Student: The target is the large ribosomal subunit protein uL30m from Chlorellaceae.

Target sequence: MEPVQTLFITLKRSFAGTREHHVRILQSLGLRWRQHTVEKPNIAHVRGAVDKVRHMLTVETDLQRAARLADEAAAKAPRPPVVVRH

Starting nanobody: QVQLVESGGGSVQPGGSLRLSCVVSGYTITNYYVGWFRQVPGKGLEWVSGILGSSGRTYYADSVKGRFTISQDNAKNTVYLQMNSLKPEDTAMYYCAAIDQYSYDPDSKAYWGKGTQVTVSS

The two are predicted to dock like this:
């Protein structure tokens, strides 16, 4: 049985120069610093908050995130050093 | 430091089953994505299955969906891959790998096991 779908939400920039209303929304999502990532359930309340501050966020579903992490891990698989001699 | 050790590989006839284990030391698995990958000699690395440690959500390549089940045991810090209804095309070296599931940039680190061989033949 799989858990409820989640969103991985990343703050793209600091709160500097951001309207107080938007800062409150960001803080309600648990975001605190640039590149801070939080995981939240994919429910209407969370989506509504995200939509209001979408321009400051990178958002991935758990599926999208897992796919990207798999690609990153594969790209970092150990390889023998390449020795090129002429 | 972080280490991953695979076990459970072996030889089996088509239709058989094997369970692979990936024992993790040096961190708790709840902060990491753990994936199983496989490689046939002369071919590229193929993603098989993955699990997000925080939520326990699981993901499968289409080629193994319905036959393979990934799971985790947090008390043992171990990720399993139950492989049922094995086919000759599942023959490969199987690796587990871990990456911080909150990672988002090229400075993230991935940790890899040394692999365990699975051979499916008549």
């Amino acid at each position: 049985m799989e858990p409820v779908q989640t969103l991985f939400i990343t703050l793209k920039r600091s709160f500097a120069g951001t309207r107080e209303h938007h800062v409150r929304i960001l803080q309600s999502l648990g975001l605190r610093w640039r590149q801070h990532t939080v995981e939240k359930p994919n429910i209407a309340h969370v989506r509504g908050a995200v939509d209001k501050v979408r321009h400051m966020l990178t958002v991935e579903t758990d599926l999208q995130r897992a796919a990207r992490l798999a690609d990153e891990a594969a790209a970092k698989a150990p390889r023998p050093p390449v020795v090129v001699r002429h | 430091q972080v280490q991953l050790v695979e076990s459970g590989g072996g030889s089996v006839q088509p239709g058989g089953s094997l369970r692979l284990s990936c024992v993790v030391s040096g961190y708790t698995i709840t902060n990491y994505y753990v994936g199983w990958f496989r490689q046939v000699p002369g071919k590229g690395l193929e993603w098989v299955s993955g699990i997000l440690g925080s939520s326990g959500r699981t993901y499968y390549a289409d080629s193994v969906k319905g036959r393979f089940t990934i799971s985790q045991d947090n008390a043992k810090n171990t990720v399993y891959l139950q492989m049922n209804s094995l086919k000759p095309e599942d023959t490969a070296m199987y690796y587990c790998a871990a990456i911080d599931q909150y990672s988002y940039d090229p400075d993230s680190k991935a940790y890899w096991g040394k692999g365990t061989q699975v051979t499916v033949s008549s």

Tutor: Every structure and binding outcome here is computed, and none is measured.

Student: Numbering each chain sequentially, what does Y102Q/A110I do to the binder?

Tutor: It is predicted to impair binding severely. Originally, binder Y102 in CDR3 rests against target strand residues F8 and T37, while A110 fits against the target helix at A73 and K76. The variant has no reliable pose. Losing the ring or crowding the helix could each be responsible.

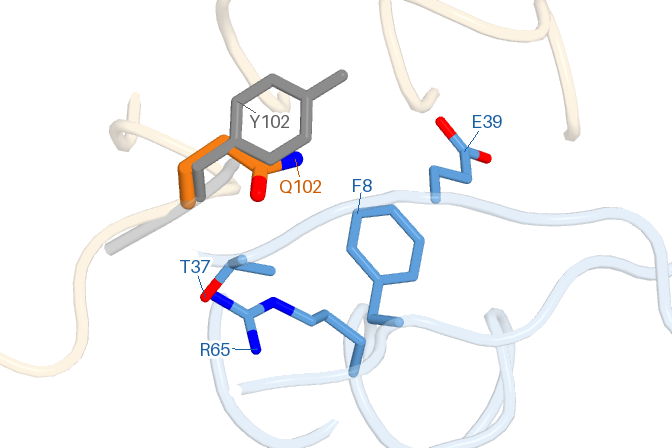
Y102Q overlaid on the earlier pose near target F8, T37 and R65, with the old side chain gray, the new one orange and target residues blue. Only one of the repeated predictions is pictured each time, with dashes for its possible hydrogen bonds; the text counts only contacts that most of the models share.

Student: What about Q101A/S108A?

Tutor: Computed binding goes down sharply. In the starting design, still our incumbent, Q101 makes a backbone hydrogen bond with target R65, and S108 hydrogen-bonds to target E72 and K76. Both polar side chains are removed, but without a dependable pose it is unclear which matters.

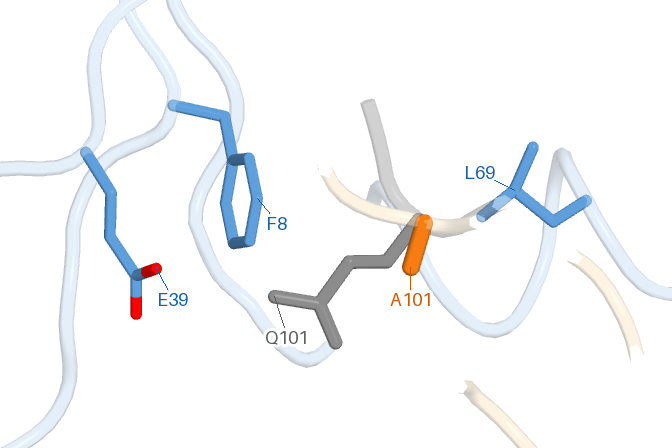
Q101A beside target F8, E39 and L69.

Student: And S55G/D105Q?

Tutor: This is expected to be a weaker binder. S55 only grazes target P3 and E39, and D105 grazes target E72 and K76. The variant docks differently, with glycine making no lasting contact and glutamine brushing target Q64. Such faint contacts do not explain the decline.

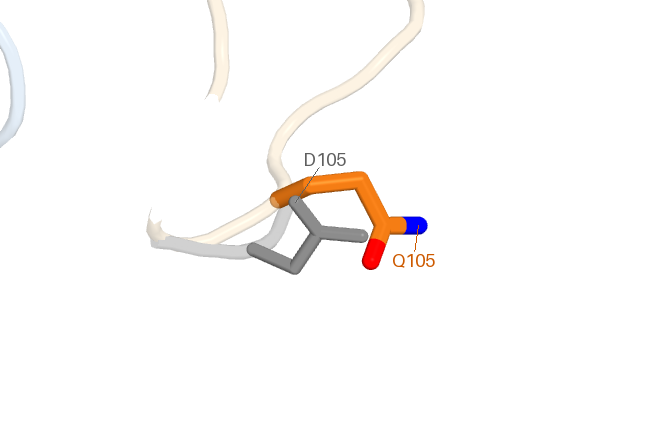
D105Q, with the old binder overlaid on the new pose and no target residue near enough to draw.

Student: How does R57I/Y59H fare in CDR2?

Tutor: It is predicted to destabilize the complex greatly. Binder R57 forms salt bridges with target E2 and D62, and Y59 lies against target L63 and A66. The variant cannot be placed with confidence. Isoleucine cannot pair with acids and histidine offers less hydrophobic surface, so both swaps may contribute.

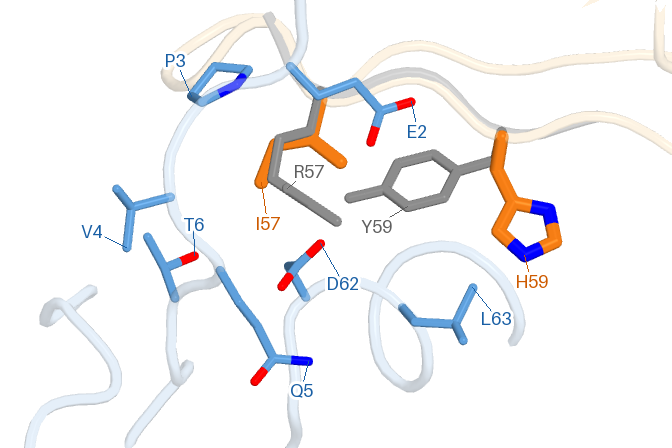
R57I/Y59H overlaid on the earlier pose near target E2, P3, D62 and L63.

Student: What happens with I99K/K109P?

Tutor: Computed binding is about unchanged, and the incumbent stays. Binder K99 keeps isoleucine's packing against target L69 and E72 and adds a salt bridge to E72. P109 gives up a faint touch on target K76. Binder P106 now meets target E72, but S108 loses its hydrogen bonds, so gains and losses may cancel.

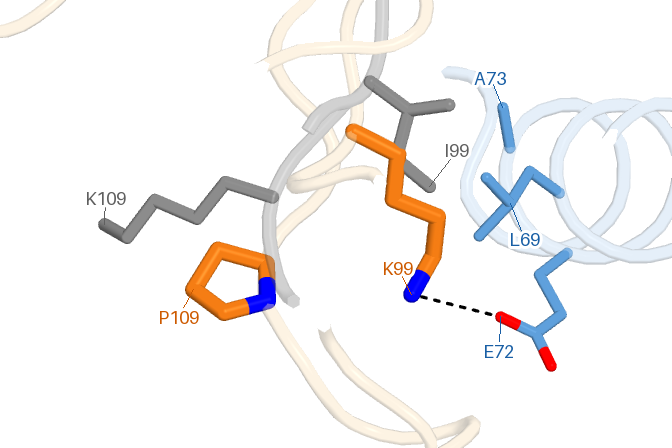
I99K/K109P with target L69, E72 and A73.

Student: What does Y102T/D105A give?

Tutor: A much weaker binder is expected, with no trustworthy pose. Threonine is probably too short to replace the tyrosine ring over target F8 and T37. Binder D105 has little contact to lose, although its share cannot be separated.

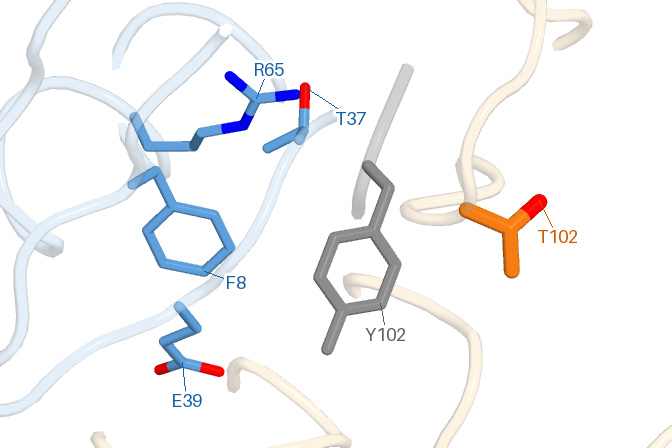
Y102T overlaid on the earlier pose near target F8, T37 and R65.

Student: How about Y33V/S108D?

Tutor: Computed binding falls steeply, and no convincing pose emerges. Binder Y33 in CDR1 covers target A66, L69 and A70, a hydrophobic helix face that valine may struggle to reach. Aspartate at 108 would also put a negative charge where serine bonds to the acidic target E72.

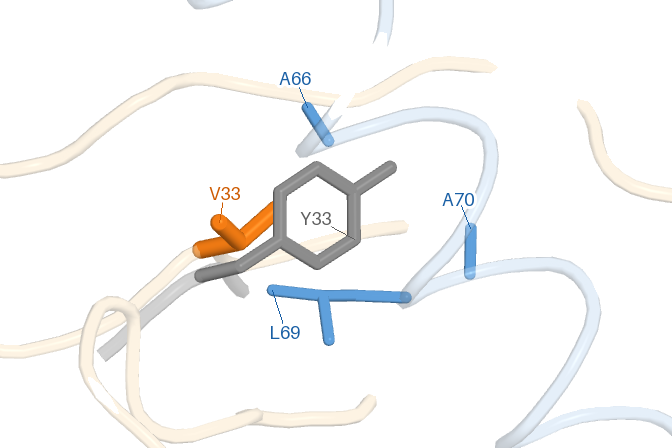
Y33V facing target A66, L69 and A70.

Student: And D105W/P106E?

Tutor: This pair is predicted to improve binding, and the variant becomes the incumbent. Binder W105 packs against target E72, which aspartate only grazed. E106 hydrogen-bonds to target Q35, where proline had no steady partner, and binder Y104 gains contact with target T10. Replacing an acid near E72 with a broad ring plausibly helps, but neither swap is tested alone.

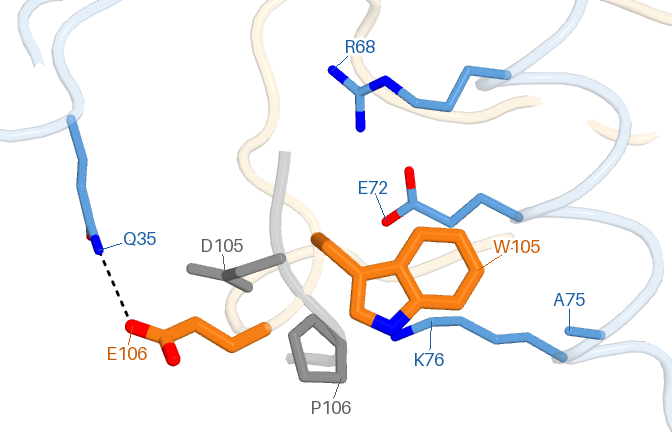
D105W/P106E with target Q35, R68, E72 and K76.

Student: With those carried forward, what does Y59W/I99L do?

Tutor: It is predicted to impair binding heavily. In the incumbent, Y59 hydrogen-bonds to target D62 besides covering L63 and A66, and I99 sits against target L69 and E72. The variant has no reliable pose. Both replacements remain hydrophobic, so altered shape or the missing hydroxyl may be the trouble.

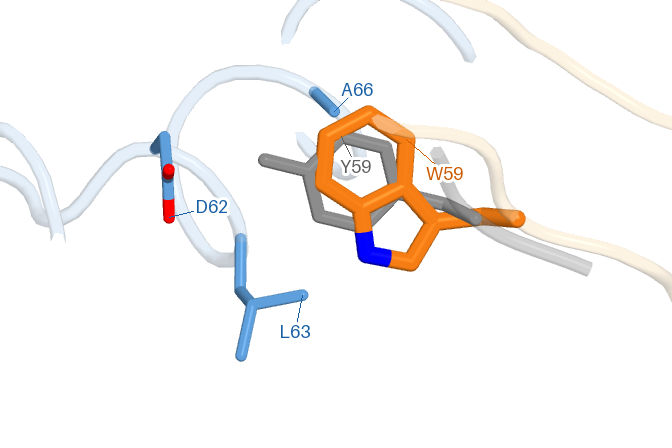
Y59W near target D62, L63 and A66.

Student: What about Y32L/W105D?

Tutor: Computed binding goes far down, leaving the pose uncertain. Binder Y32 has no steady target contact, though it might support the loops. Restoring aspartate at 105 removes the ring lying on target E72 and could bring like charges together.

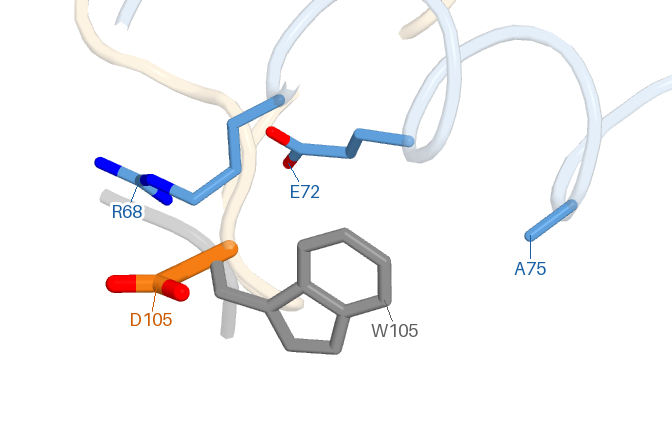
W105D overlaid on the earlier pose near target R68, E72 and A75.

Student: And S54D/W105D?

Tutor: This too is expected to be a far weaker binder. Binder position 54 trades a hydrogen bond to target E39 for a salt bridge with target R65. D105 makes backbone hydrogen bonds with target E72 and K76, but its charge sits close to E72. Despite some new contacts, binder L52 leaves target F8 and D62, and Y33 leaves target A66. Repulsion and lost packing may outweigh the new bonds.

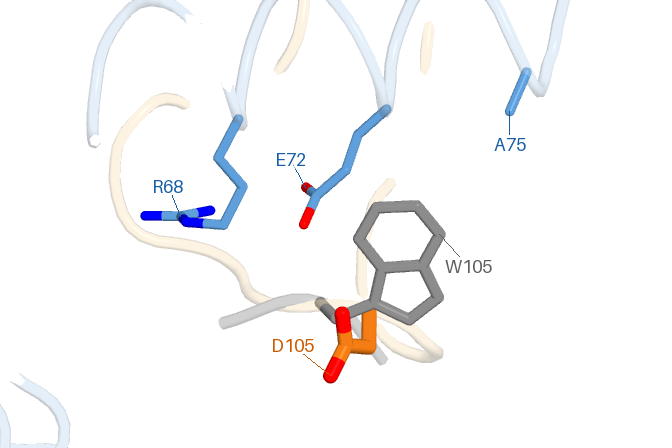
W105D beside target R68, E72 and A75.

Student: How does S54T/Y102H turn out?

Tutor: It is predicted to destabilize the complex severely, with no dependable pose. The incumbent's S54 and Y102 both hydrogen-bond to target E39, and Y102 also covers target F8 and T37. Histidine's shorter reach or threonine's extra methyl could upset that arrangement.

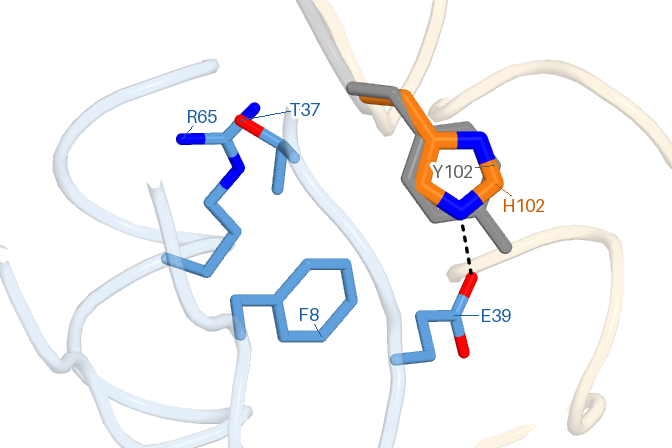
Y102H with target F8, T37, E39 and R65.

Student: What of Y102K/Y104T?

Tutor: Computed binding drops a long way. These swaps remove two rings from the target's strands, one over F8 and T37 and the other over T10 and Q35. The new contacts cannot be read reliably. Every replacement of binder Y102 so far accompanies a large loss, suggesting tyrosine suits that site, though each comes with a second swap.

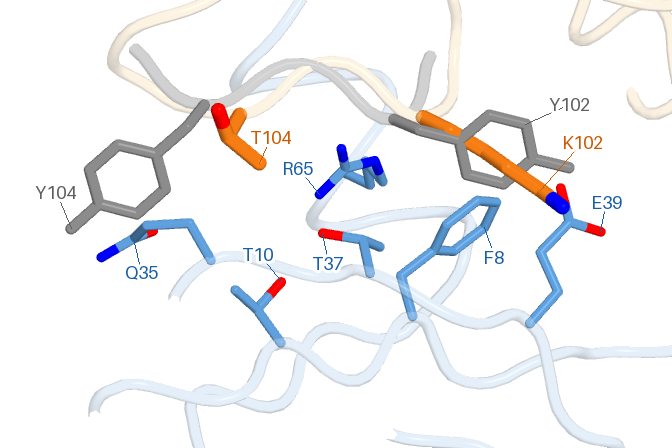
Y102K/Y104T near target F8, T10, Q35 and T37.

Student: And R57I/Y59G?

Tutor: A weaker binder is expected. I57 still touches target D62 but cannot form arginine's salt bridge, while G59 gives up tyrosine's contacts with target D62, L63 and A66. Binder Y102 and Y104 also lose some strand packing. A new backbone hydrogen bond between binder W105 and target K76 apparently cannot compensate.

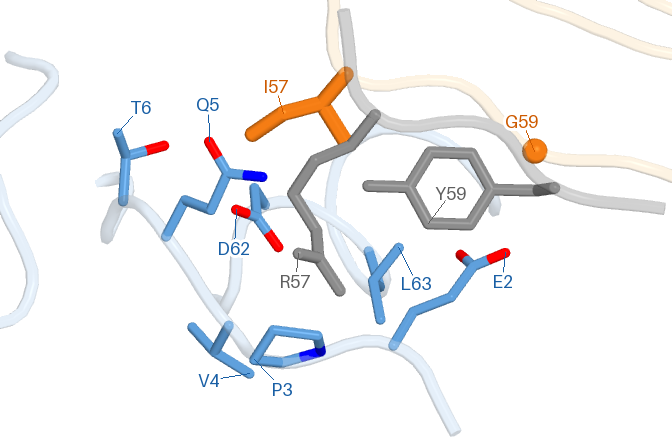
R57I/Y59G beside target Q5, D62 and L63.

Student: What does I99F/S108T do?

Tutor: It is predicted to impair binding greatly, and the variant has no clear placement. Binder I99 rests on target L69 and E72, and S108 bonds to target E72 and K76. Both swaps add bulk against this helix, so crowding is a reasonable guess.

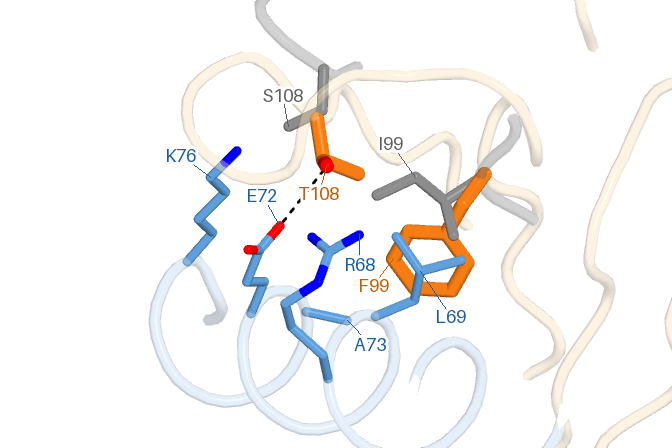
I99F/S108T with target L69, E72, A73 and K76.

Student: How about Y33F/S108A?

Tutor: Computed binding goes down sharply. Binder F33 keeps the packing on target A66, L69 and A70, but A108 loses serine's hydrogen bonds and merely brushes target K76. Binder A110 slips off K76, W112 loses its bond to the target A73 backbone, and Y102 leaves target T37, although F37 and I99 gain helix contacts. Either missing hydroxyl could cause this shift.

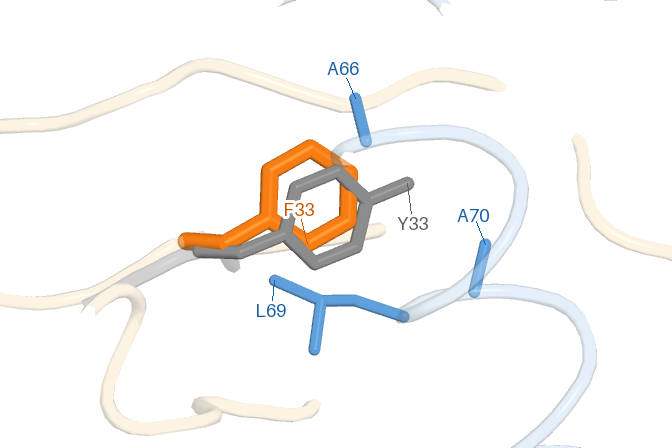
Y33F facing target A66, L69 and A70.

Student: What happens with Q101I/Y104H?

Tutor: The variant is expected to be a much weaker binder. I101 retains the backbone bond with target R65 and adds packing on F8. H104 hydrogen-bonds to target Q35 but no longer covers T10, and binder Y59 loses its bond to target D62. These modest changes do not fully explain so large a drop.

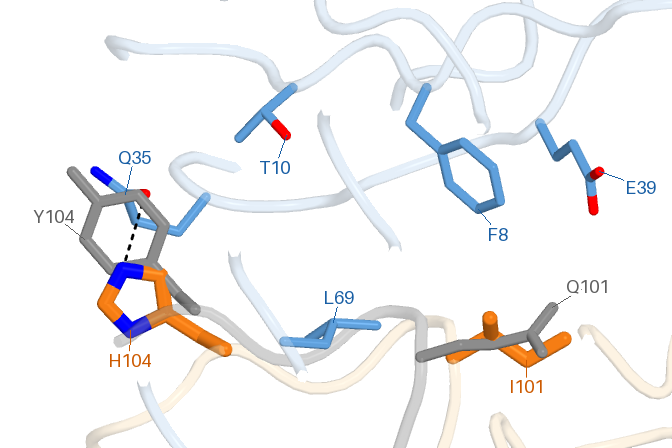
Q101I/Y104H near target F8, T10, Q35 and L69.

Student: And D107Q/S108A?

Tutor: It is predicted to stabilize the complex and becomes the incumbent. Binder Q107 hydrogen-bonds to target Q35, which aspartate hardly reached. A108 loses serine's side-chain bonds but keeps the backbone bond with target K76. Meanwhile binder W105 moves from target E72 onto the strand residues T10, T58 and E60. Since S108A also appears in two large predicted losses, the gain probably depends on Q107 or on the pair rearranging the loop.

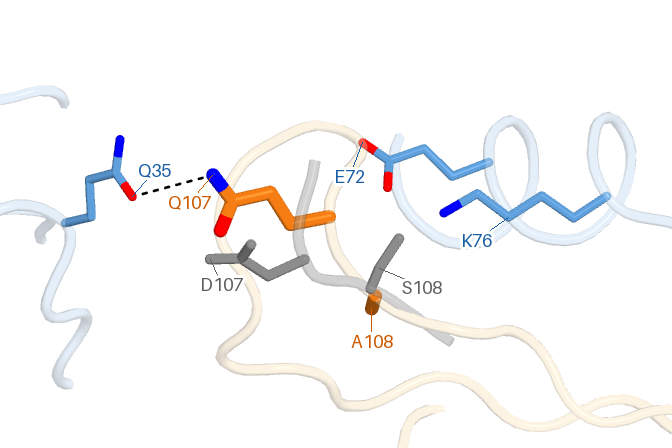
D107Q/S108A with target Q35, E72 and K76.

Student: From there, what does Y33W/E106I do?

Tutor: Computed binding falls greatly. Binder W33 still covers target A66, L69 and A70. In this incumbent, E106 makes backbone hydrogen bonds with target E72 and K76, which I106 only skims. Binder Y104 and W105 both lose target T10, and W105 also loses T58. Either swap might displace CDR3 from the strands.

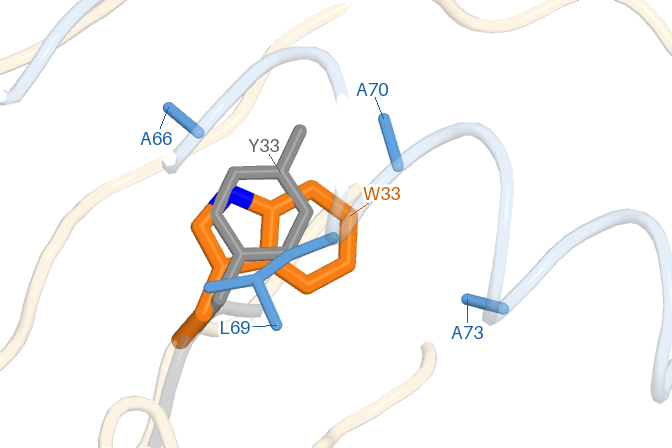
Y33W beside target A66, L69, A70 and A73.

Student: Which design comes out best overall?

Tutor: The one carrying D105W/P106E/D107Q/S108A. It has a confidently modelled interface and is expected to be a far stronger binder than the start.

Its sequence: QVQLVESGGGSVQPGGSLRLSCVVSGYTITNYYVGWFRQVPGKGLEWVSGILGSSGRTYYADSVKGRFTISQDNAKNTVYLQMNSLKPEDTAMYYCAAIDQYSYWEQAKAYWGKGTQVTVSS

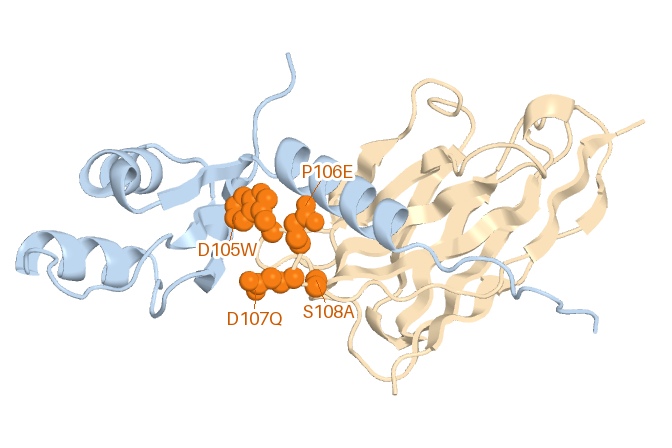
The whole final complex, with the target pale blue, the binder pale orange and side chains that differ from the start as orange spheres.

Student: So what does this target want from a binder?

Tutor: The predictions favor hydrophobic cover along the target's helix from A66 to A74, supplied by binder Y33, I99 and A110 together with framework F37, L45, W47 and W112. Near the helix's start, target D62 is suited by a positive charge at binder position 57 and a tyrosine at 59 that both packs and hydrogen-bonds.

On the target's strands, they favor aromatic rings from CDR3: Y102 on target F8, Y104 on target T10 and Q35, and W105 across target T10, T58 and E60. Neutral polar groups complete that surface, with binder S54 and Y102 bonding to target E39, and binder Q107 to target Q35. Binder E106 and A108 hold the helix through backbone bonds, so loop shape may matter more there than a particular side-chain contact.

The predictions argue against shrinking those rings, returning an acid to binder position 105, stripping the 57 and 59 pair, or adding bulk at 108 and 110. Position 99 accepts lysine in one variant, yet leucine and phenylalanine appear in large losses, as does every replacement of Y33, so similar chemistry is no guarantee of fit. Because all swaps come in pairs, these preferences for single positions remain inferences.